The target is a DUF4912 domain-containing protein from Clostridium, possibly a single domain of it.

Target sequence: MNSTKSKIVLMVQSARRVYCYFSVSPLFIKEFSDKHGEALWNGSKPVLKVYELHGNEENEIESIFIDTFADNWYIDLNKDAIDILVKLKRLLPDNTYIDVATSNKVTTPRMVESQDTSVYYKDIKE

Starting minibinder: MEKLYGIFYIVEGVTYYIVEEDVPAYNDLDNIQTYPSKEEAEAEITIFKEKPGMKDFDFEIVQVA

Backbone model:
């Protein structure tokens, strides 16, 4: 693992669930703490922000406050067949966000609905 | 040319290949991370599954060369 850069990796686990794992670079923490004080970092809260992608646009669809020391998280989605990425951020005590890492992009699959044959038979009239 | 192996998993009929730095790519076999033996690919899967959420993934091995 490259410890000089913060990282978040996003993986599709099911049509409506993704999994991420992440780390914050010790160098990033040191540089932030040297500029702003260690107390500001220690008072910050980790946040995962989920974005749905449409071409070049990113639309935030979810904001998740996670455990302070978590290094992985499952994210449940309310739909299938979407393109997403996740950003790891810190919410500072003054209610501003700082960016820590941005994940790879993933495309979730469409959930298969082939088991409902009664609907199929209703559609074959004519 | 020596045999090479890669790692993938399937969700709802869609194949996700493990690419460089453990980042899966949708249907992108050309960028798959390769291993020189099936045993080394199996060892990597074992390491993956040490992470809490990775135990819920059904990783498989494919020969790519």

Every structure here, and every effect of a sequence change, comes from prediction rather than measurement.

We begin with Glu12Asp/Lys51Phe/Pro52Glu/Phe57Leu in the binder. Glu12 reaches the target's Pro109, Met111 and Val112 backbone, Lys51 rests on its Tyr21, Pro52 grazes its Tyr19, and Phe57 covers its Met11, Val12, Gln13 and Tyr19. This variant is predicted to bind much more weakly than the start. Phe51 and Glu52 find aromatic partners, but Asp12 keeps only Pro109 and Leu57 only Gln13, so lost hydrophobic coverage may outweigh the gains.

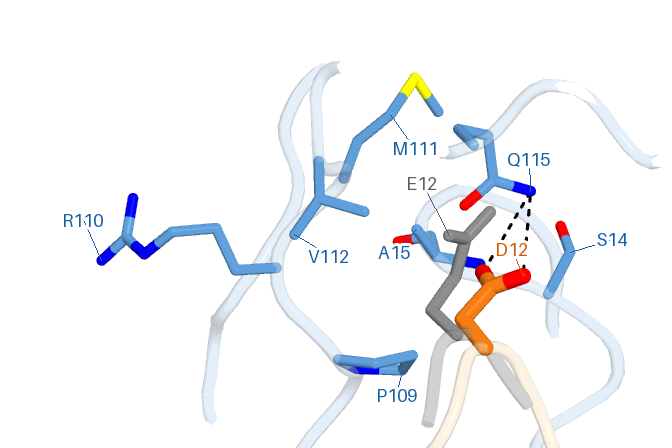
Glu12Asp near the target's Pro109, Met111 and Val112, with the old side chain gray, the new one orange and target residues blue. Only one of the repeated predictions is pictured each time, with dashes for its possible hydrogen bonds; the discussion ignores those that don't recur across predictions.

Next comes Val11Ile/Tyr16Glu/Asp22Tyr/Lys51Ile. The binder's Val11 sits against the target's Gln13, Ser14 and Pro109, while Tyr16 lies on Val12 and hydrogen-bonds to the Thr107 backbone. Asp22 and Lys51 have only modest contacts, both including the target's Tyr21. Predicted binding is far weaker, with no reliable placement of the binder. Putting a charge where a ring covered a valine is one plausible cause.

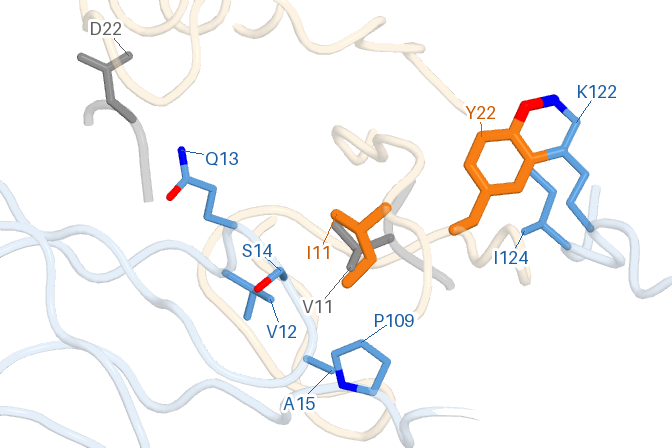
Val11Ile and Asp22Tyr, with target residues including Gln13, Ser14 and Pro109.

Tyr9Phe/Tyr16His/Ile18Val/Phe57Leu revisits the binder's Tyr16 and Phe57. It also changes Ile18, which brushes the target's Met11, and Tyr9, which touches Met11 and hydrogen-bonds to the Val12 backbone. Again the variant is predicted to bind much more weakly, and its position is uncertain. Phenylalanine lacks tyrosine's hydroxyl, but with three aromatics altered we cannot single one out.

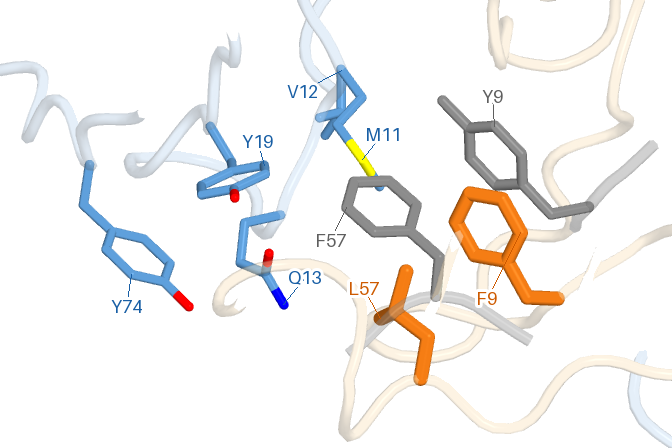
Phe57Leu and Tyr9Phe beside the target's Met11, Val12, Gln13 and Tyr19.

Now take Ile10Val/Glu12Gly/Pro24Glu/Asp56Gln, still on the starting design. Ile10 has no stable target contact, Glu12 reaches the target's Pro109 to Val112 stretch, Pro24 touches its Met11, and Asp56 bonds to its Gln13 and Tyr74. This one is predicted to bind more tightly and becomes the running best. The binder shifts: Gly12 nearly lets go, Glu24 meets the target's Thr102, and Gln56 hydrogen-bonds to Gln13. The binder's Glu21 gains a salt bridge to Lys7, and its Ala25 a backbone hydrogen bond to Lys105. Removing proline may free that loop to pair with the target, though no mutation is tested alone.

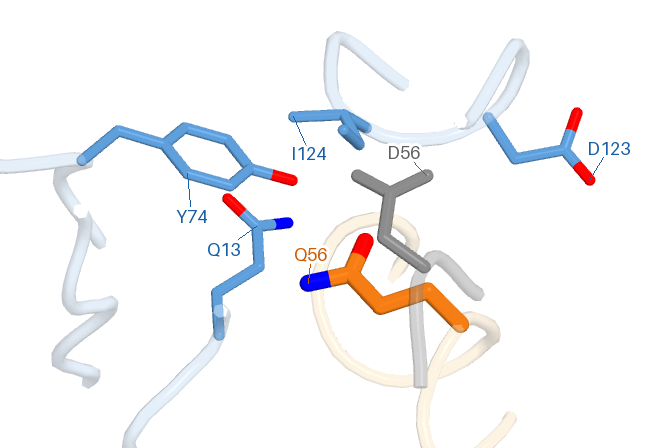
Asp56Gln near the target's Gln13 and Tyr74.

On this new background, Glu24Arg/Ala25Val/Gln56Tyr/Phe59Asp changes the residues contacting the target's Thr102, Lys105, Gln13 and Met11, respectively. Much weaker binding is predicted, and no dependable pose emerges. Aspartate is a poor partner for methionine, and arginine may be unwelcome near the target's lysines.

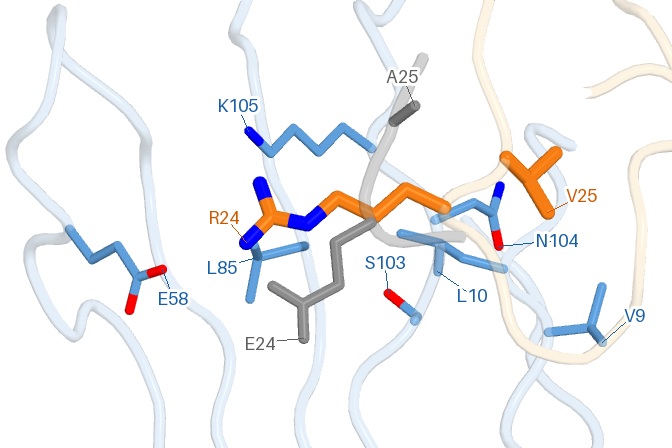
Glu24Arg and Ala25Val, laid onto the earlier design's pose, near the target's Ser103, Asn104 and Lys105.

In Tyr26Thr/Thr34Lys/Lys51His/Gln56Asp, the binder's Tyr26 starts out hydrogen-bonded to the target's Asp83 and lying against Lys105 and Val106. Thr34 makes no lasting contact, Lys51 touches the target's Tyr21, and Gln56 bonds to its Gln13. The variant is predicted to bind far more weakly. The pose moves, and although His51 keeps Tyr21, Thr26 and Asp56 disengage, perhaps because both are too short for this arrangement.

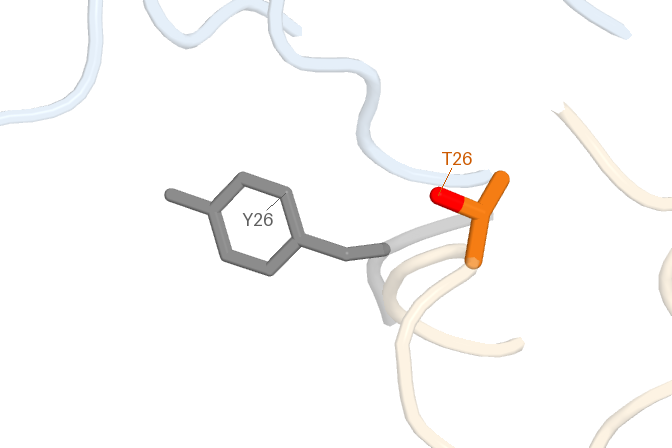
Tyr26Thr, with the old binder laid onto the new pose and no target residue close enough to draw.

Then we have Asn27Gln/Val62Ala. The binder's Asn27 hydrogen-bonds to the target's Asn104 and pairs backbones with Lys105, while Val62 has no regular target partner. The prediction is tighter binding, so both mutations join the running best. Yet Gln27 only skims Lys105, and Ala62 stays off the interface. The binder's Gly53 gains a backbone hydrogen bond to the target's Tyr74, but the contacts do not really explain the improvement.

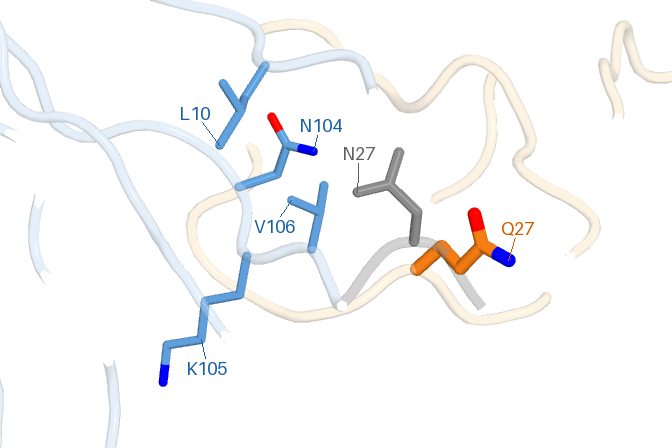
Asn27Gln beside the target's Asn104, Lys105 and Val106.

Lys49Arg/Gln63Arg alters a helix position and a strand position on the binder, neither in steady contact with the target. Predicted binding is essentially unchanged, and we keep the running best. Neither arginine finds a partner, which probably explains the indifference.

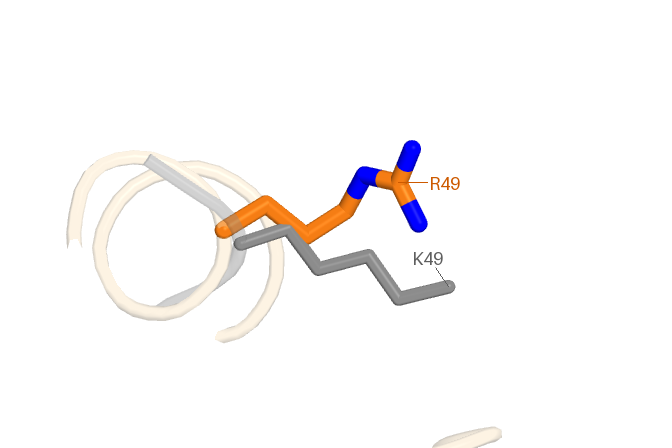
Lys49Arg, with no target residue near enough to show.

Leu29Lys/Gln63Arg also changes two binder residues without persistent target contacts. This pair is predicted to bind more weakly. Lys29 now touches the target's Ile124 and Arg63 brushes it, while the binder's Val14 loses the target's Pro109. Since Gln63Arg was just tolerated, suspicion falls on Leu29Lys, which may disturb the loop.

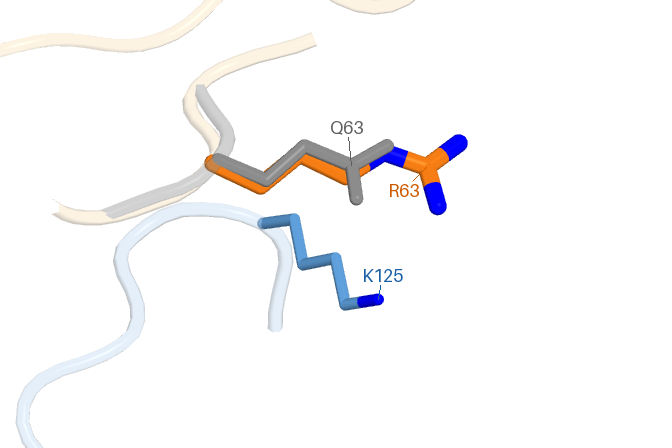
Gln63Arg near the target's Lys125, with the old binder laid onto the new pose.

Consider Ala25Ile/Lys55Arg. The binder's Ala25 pairs its backbone with the target's Lys105, and Lys55 has no settled contact. Here the prediction is much weaker binding. Ile25 keeps its bond and Arg55 remains unengaged, but the binder's Val23 loses its backbone bond to Asn104, and its Tyr26 slips off Val106. A bulky, branched side chain may distort the loop around it.

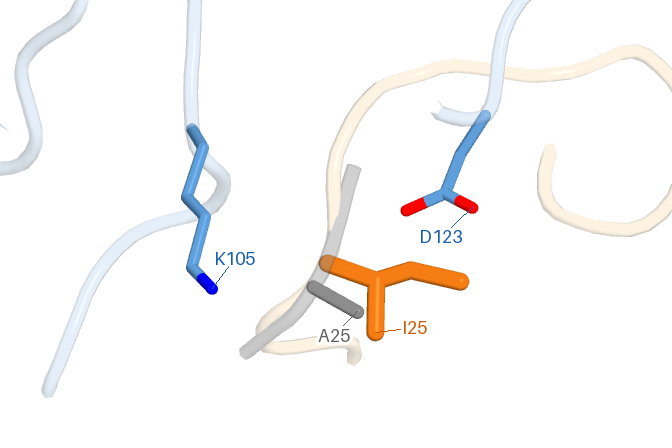
Ala25Ile with the target's Lys105 and Asp123.

Tyr16Trp/Val23Ser/Tyr26Trp/Phe57Leu replaces the binder's tyrosines at the target's Thr107 and Asp83, the valine paired with Asn104, and the phenylalanine over Met11 through Gln13 and Tyr19. The variant is predicted to bind much more weakly. Ser23 keeps the backbone pairing, and both tryptophans touch more of the target, but the tyrosines' hydrogen bonds are gone and Leu57 scarcely reaches Met11. Extra bulk apparently cannot make up for those losses.

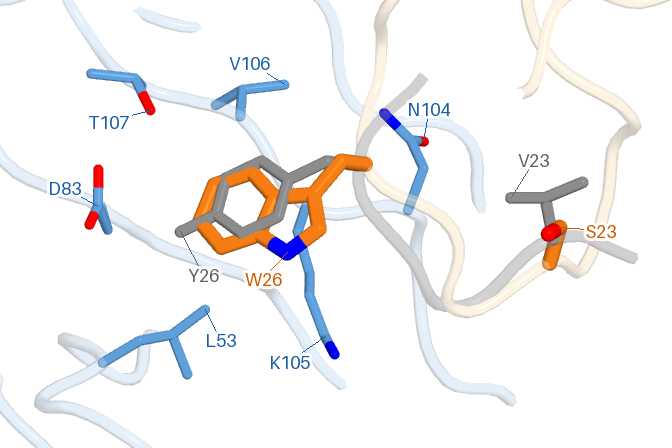
Tyr26Trp and Val23Ser near the target's Leu53, Asp83, Asn104, Lys105 and Val106.

Ala25Ile/Met54Leu changes the binder's alanine paired with the target's Lys105, and the methionine nestled against its Met11, Tyr19 and Tyr21. Binding is again predicted to be far weaker. Leu54 misses Tyr21, Ile25 comes away, and the binder's Val23 loses Asn104 once more. That repeat implicates isoleucine, leaving the cost of leucine unclear.

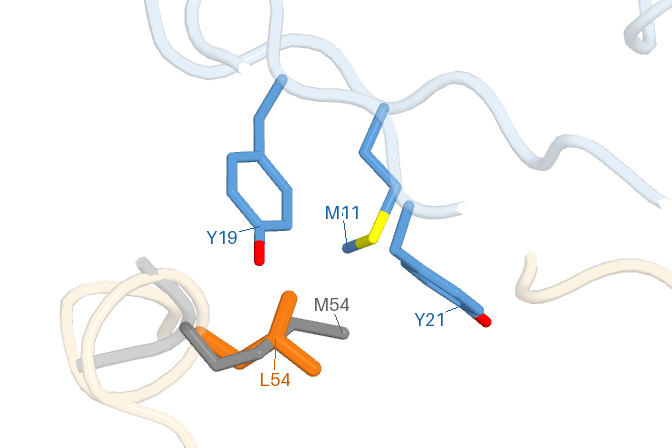
Met54Leu beside the target's Met11, Tyr19 and Tyr21.

We turn to Val19Ile/Tyr26Ala/Gly53Phe/Met54Val. The binder's Val19 touches the target's Asn104, Tyr26 bonds to Asp83, Gly53 bonds to Tyr74, and Met54 spans Met11, Tyr19 and Tyr21. These mutations are predicted to weaken binding greatly. Ile19 disengages, Ala26 only grazes Lys105, and Phe53 and Val54 hold just the target's Tyr19. Two separate patches are thinned at once, which likely accounts for the drop.

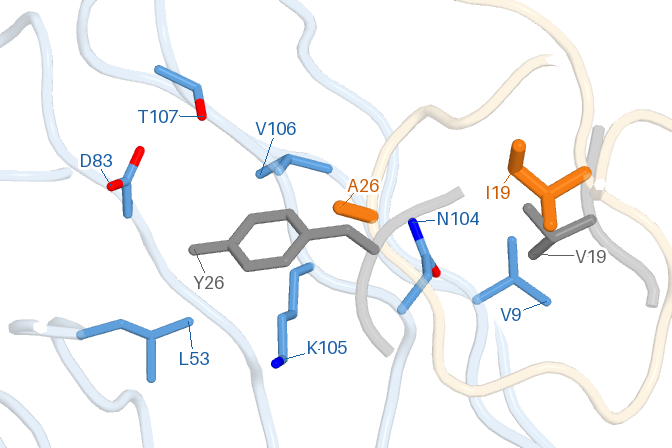
Tyr26Ala and Val19Ile near the target's Asp83, Asn104, Lys105 and Val106.

Val23Ala/Gln63Arg changes the binder's valine paired with the target's Asn104, along with the uninvolved Gln63. It is predicted to bind about as tightly as the running best, which stays in place. Arg63 remains free and Ala23 preserves the pairing, suggesting that the backbone matters more here than the side chain.

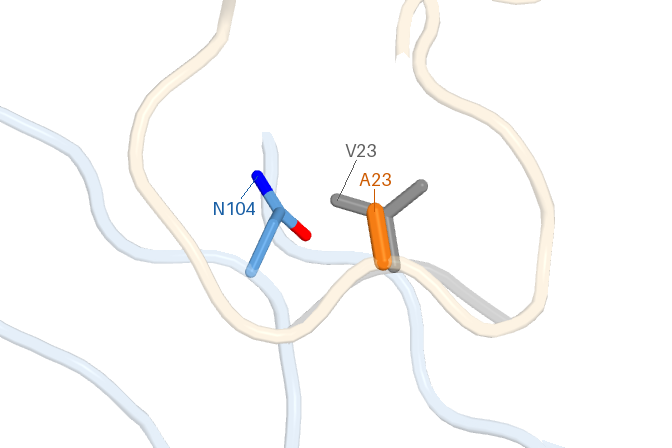
Val23Ala beside the target's Asn104.

In Val11Thr/Ile18Leu, the binder's Val11 initially lies along the target's Val12, Gln13 and Ser14, and Ile18 touches its Met11. Conservative as they look, these mutations are predicted to make binding much weaker. Thr11 loses Ser14 but hydrogen-bonds to the Gln13 backbone, and Leu18 keeps Met11. The contacts explain little, though burying a hydroxyl or losing a strand-favoring branch could be costly.

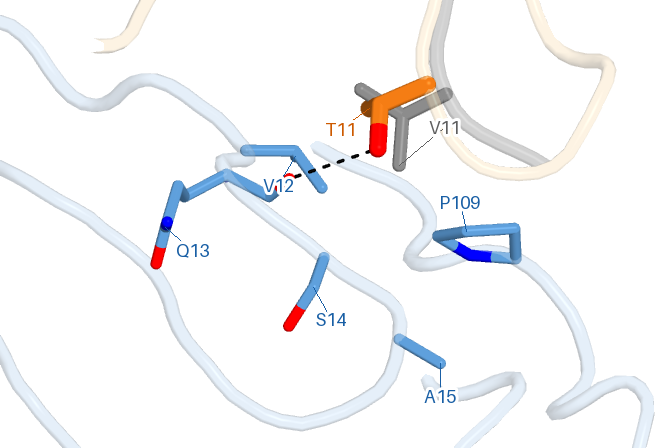
Val11Thr along the target's Val12, Gln13 and Ser14.

Tyr16Leu/Gly53Trp replaces the binder's tyrosine at the target's Val12 and Thr107, and the glycine bonded to its Tyr74. Predicted binding falls sharply, leaving no trustworthy pose. Leucine has no hydroxyl to offer, and tryptophan may crowd a close backbone approach.

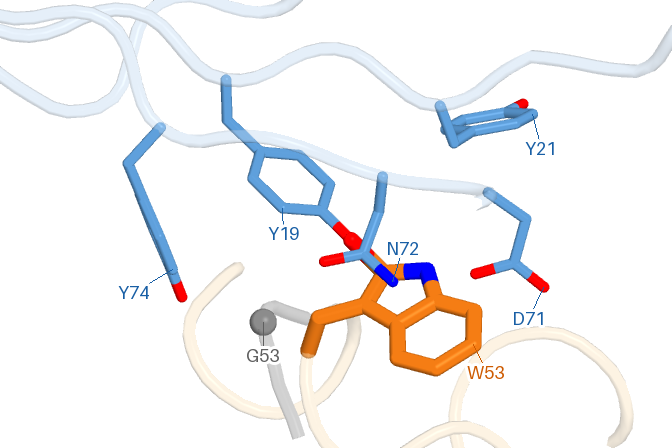
Gly53Trp among the target's Tyr19, Tyr21, Asn72 and Tyr74.

Tyr16Asn/Ala25Tyr/Gly53Phe/Gln56Lys changes those same two binder positions, plus Ala25, paired with the target's Lys105, and Gln56, which contacts its Gln13 and Tyr74. The variant is predicted to bind far more weakly and cannot be placed with confidence. Losing one ring while adding two at small positions probably spoils the fit.

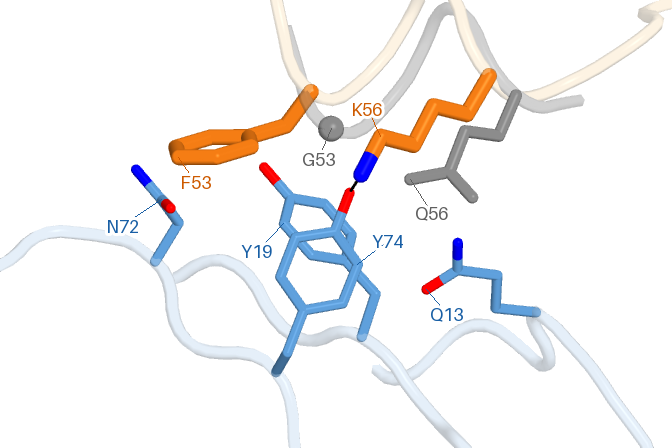
Gly53Phe and Gln56Lys near the target's Gln13, Tyr19 and Tyr74.

The overall best therefore carries Ile10Val/Glu12Gly/Pro24Glu/Asn27Gln/Asp56Gln/Val62Ala. It has a confidently modelled interface and is predicted to bind much more tightly than the start.

Final minibinder: MEKLYGIFYVVGGVTYYIVEEDVEAYQDLDNIQTYPSKEEAEAEITIFKEKPGMKQFDFEIAQVA

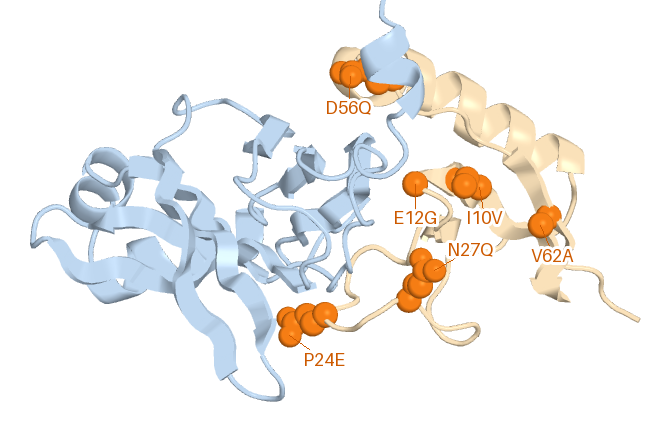
The final complex, with the target pale blue, the binder pale orange and side chains that differ from the start as orange spheres.

So what does this target want? Mutations came in groups, so single positions remain inferences, but the predictions favor hydrophobic coverage of the target's Met11, Val12, Tyr19 and Tyr21, supplied by the binder's Tyr9, Val11, Ile18, Met54, Phe57 and Phe59. They favor tyrosine at binder positions 16 and 26, combining ring packing with hydrogen bonds to the target's Thr107 backbone and Asp83.

They also favor a binder loop that pairs backbones with the target's Asn104 and Lys105, with valine or alanine at 23 and alanine at 25. Around the edges, the binder's Glu21 complements the target's Lys7, Glu24 rests on Thr102, and Gln56 and the Gly53 backbone bond to Gln13 and Tyr74. The predictions argue against bulk at binder positions 25 and 53, against shrinking Phe57, and against trading either of those tyrosines' hydrogen bonds for a larger ring.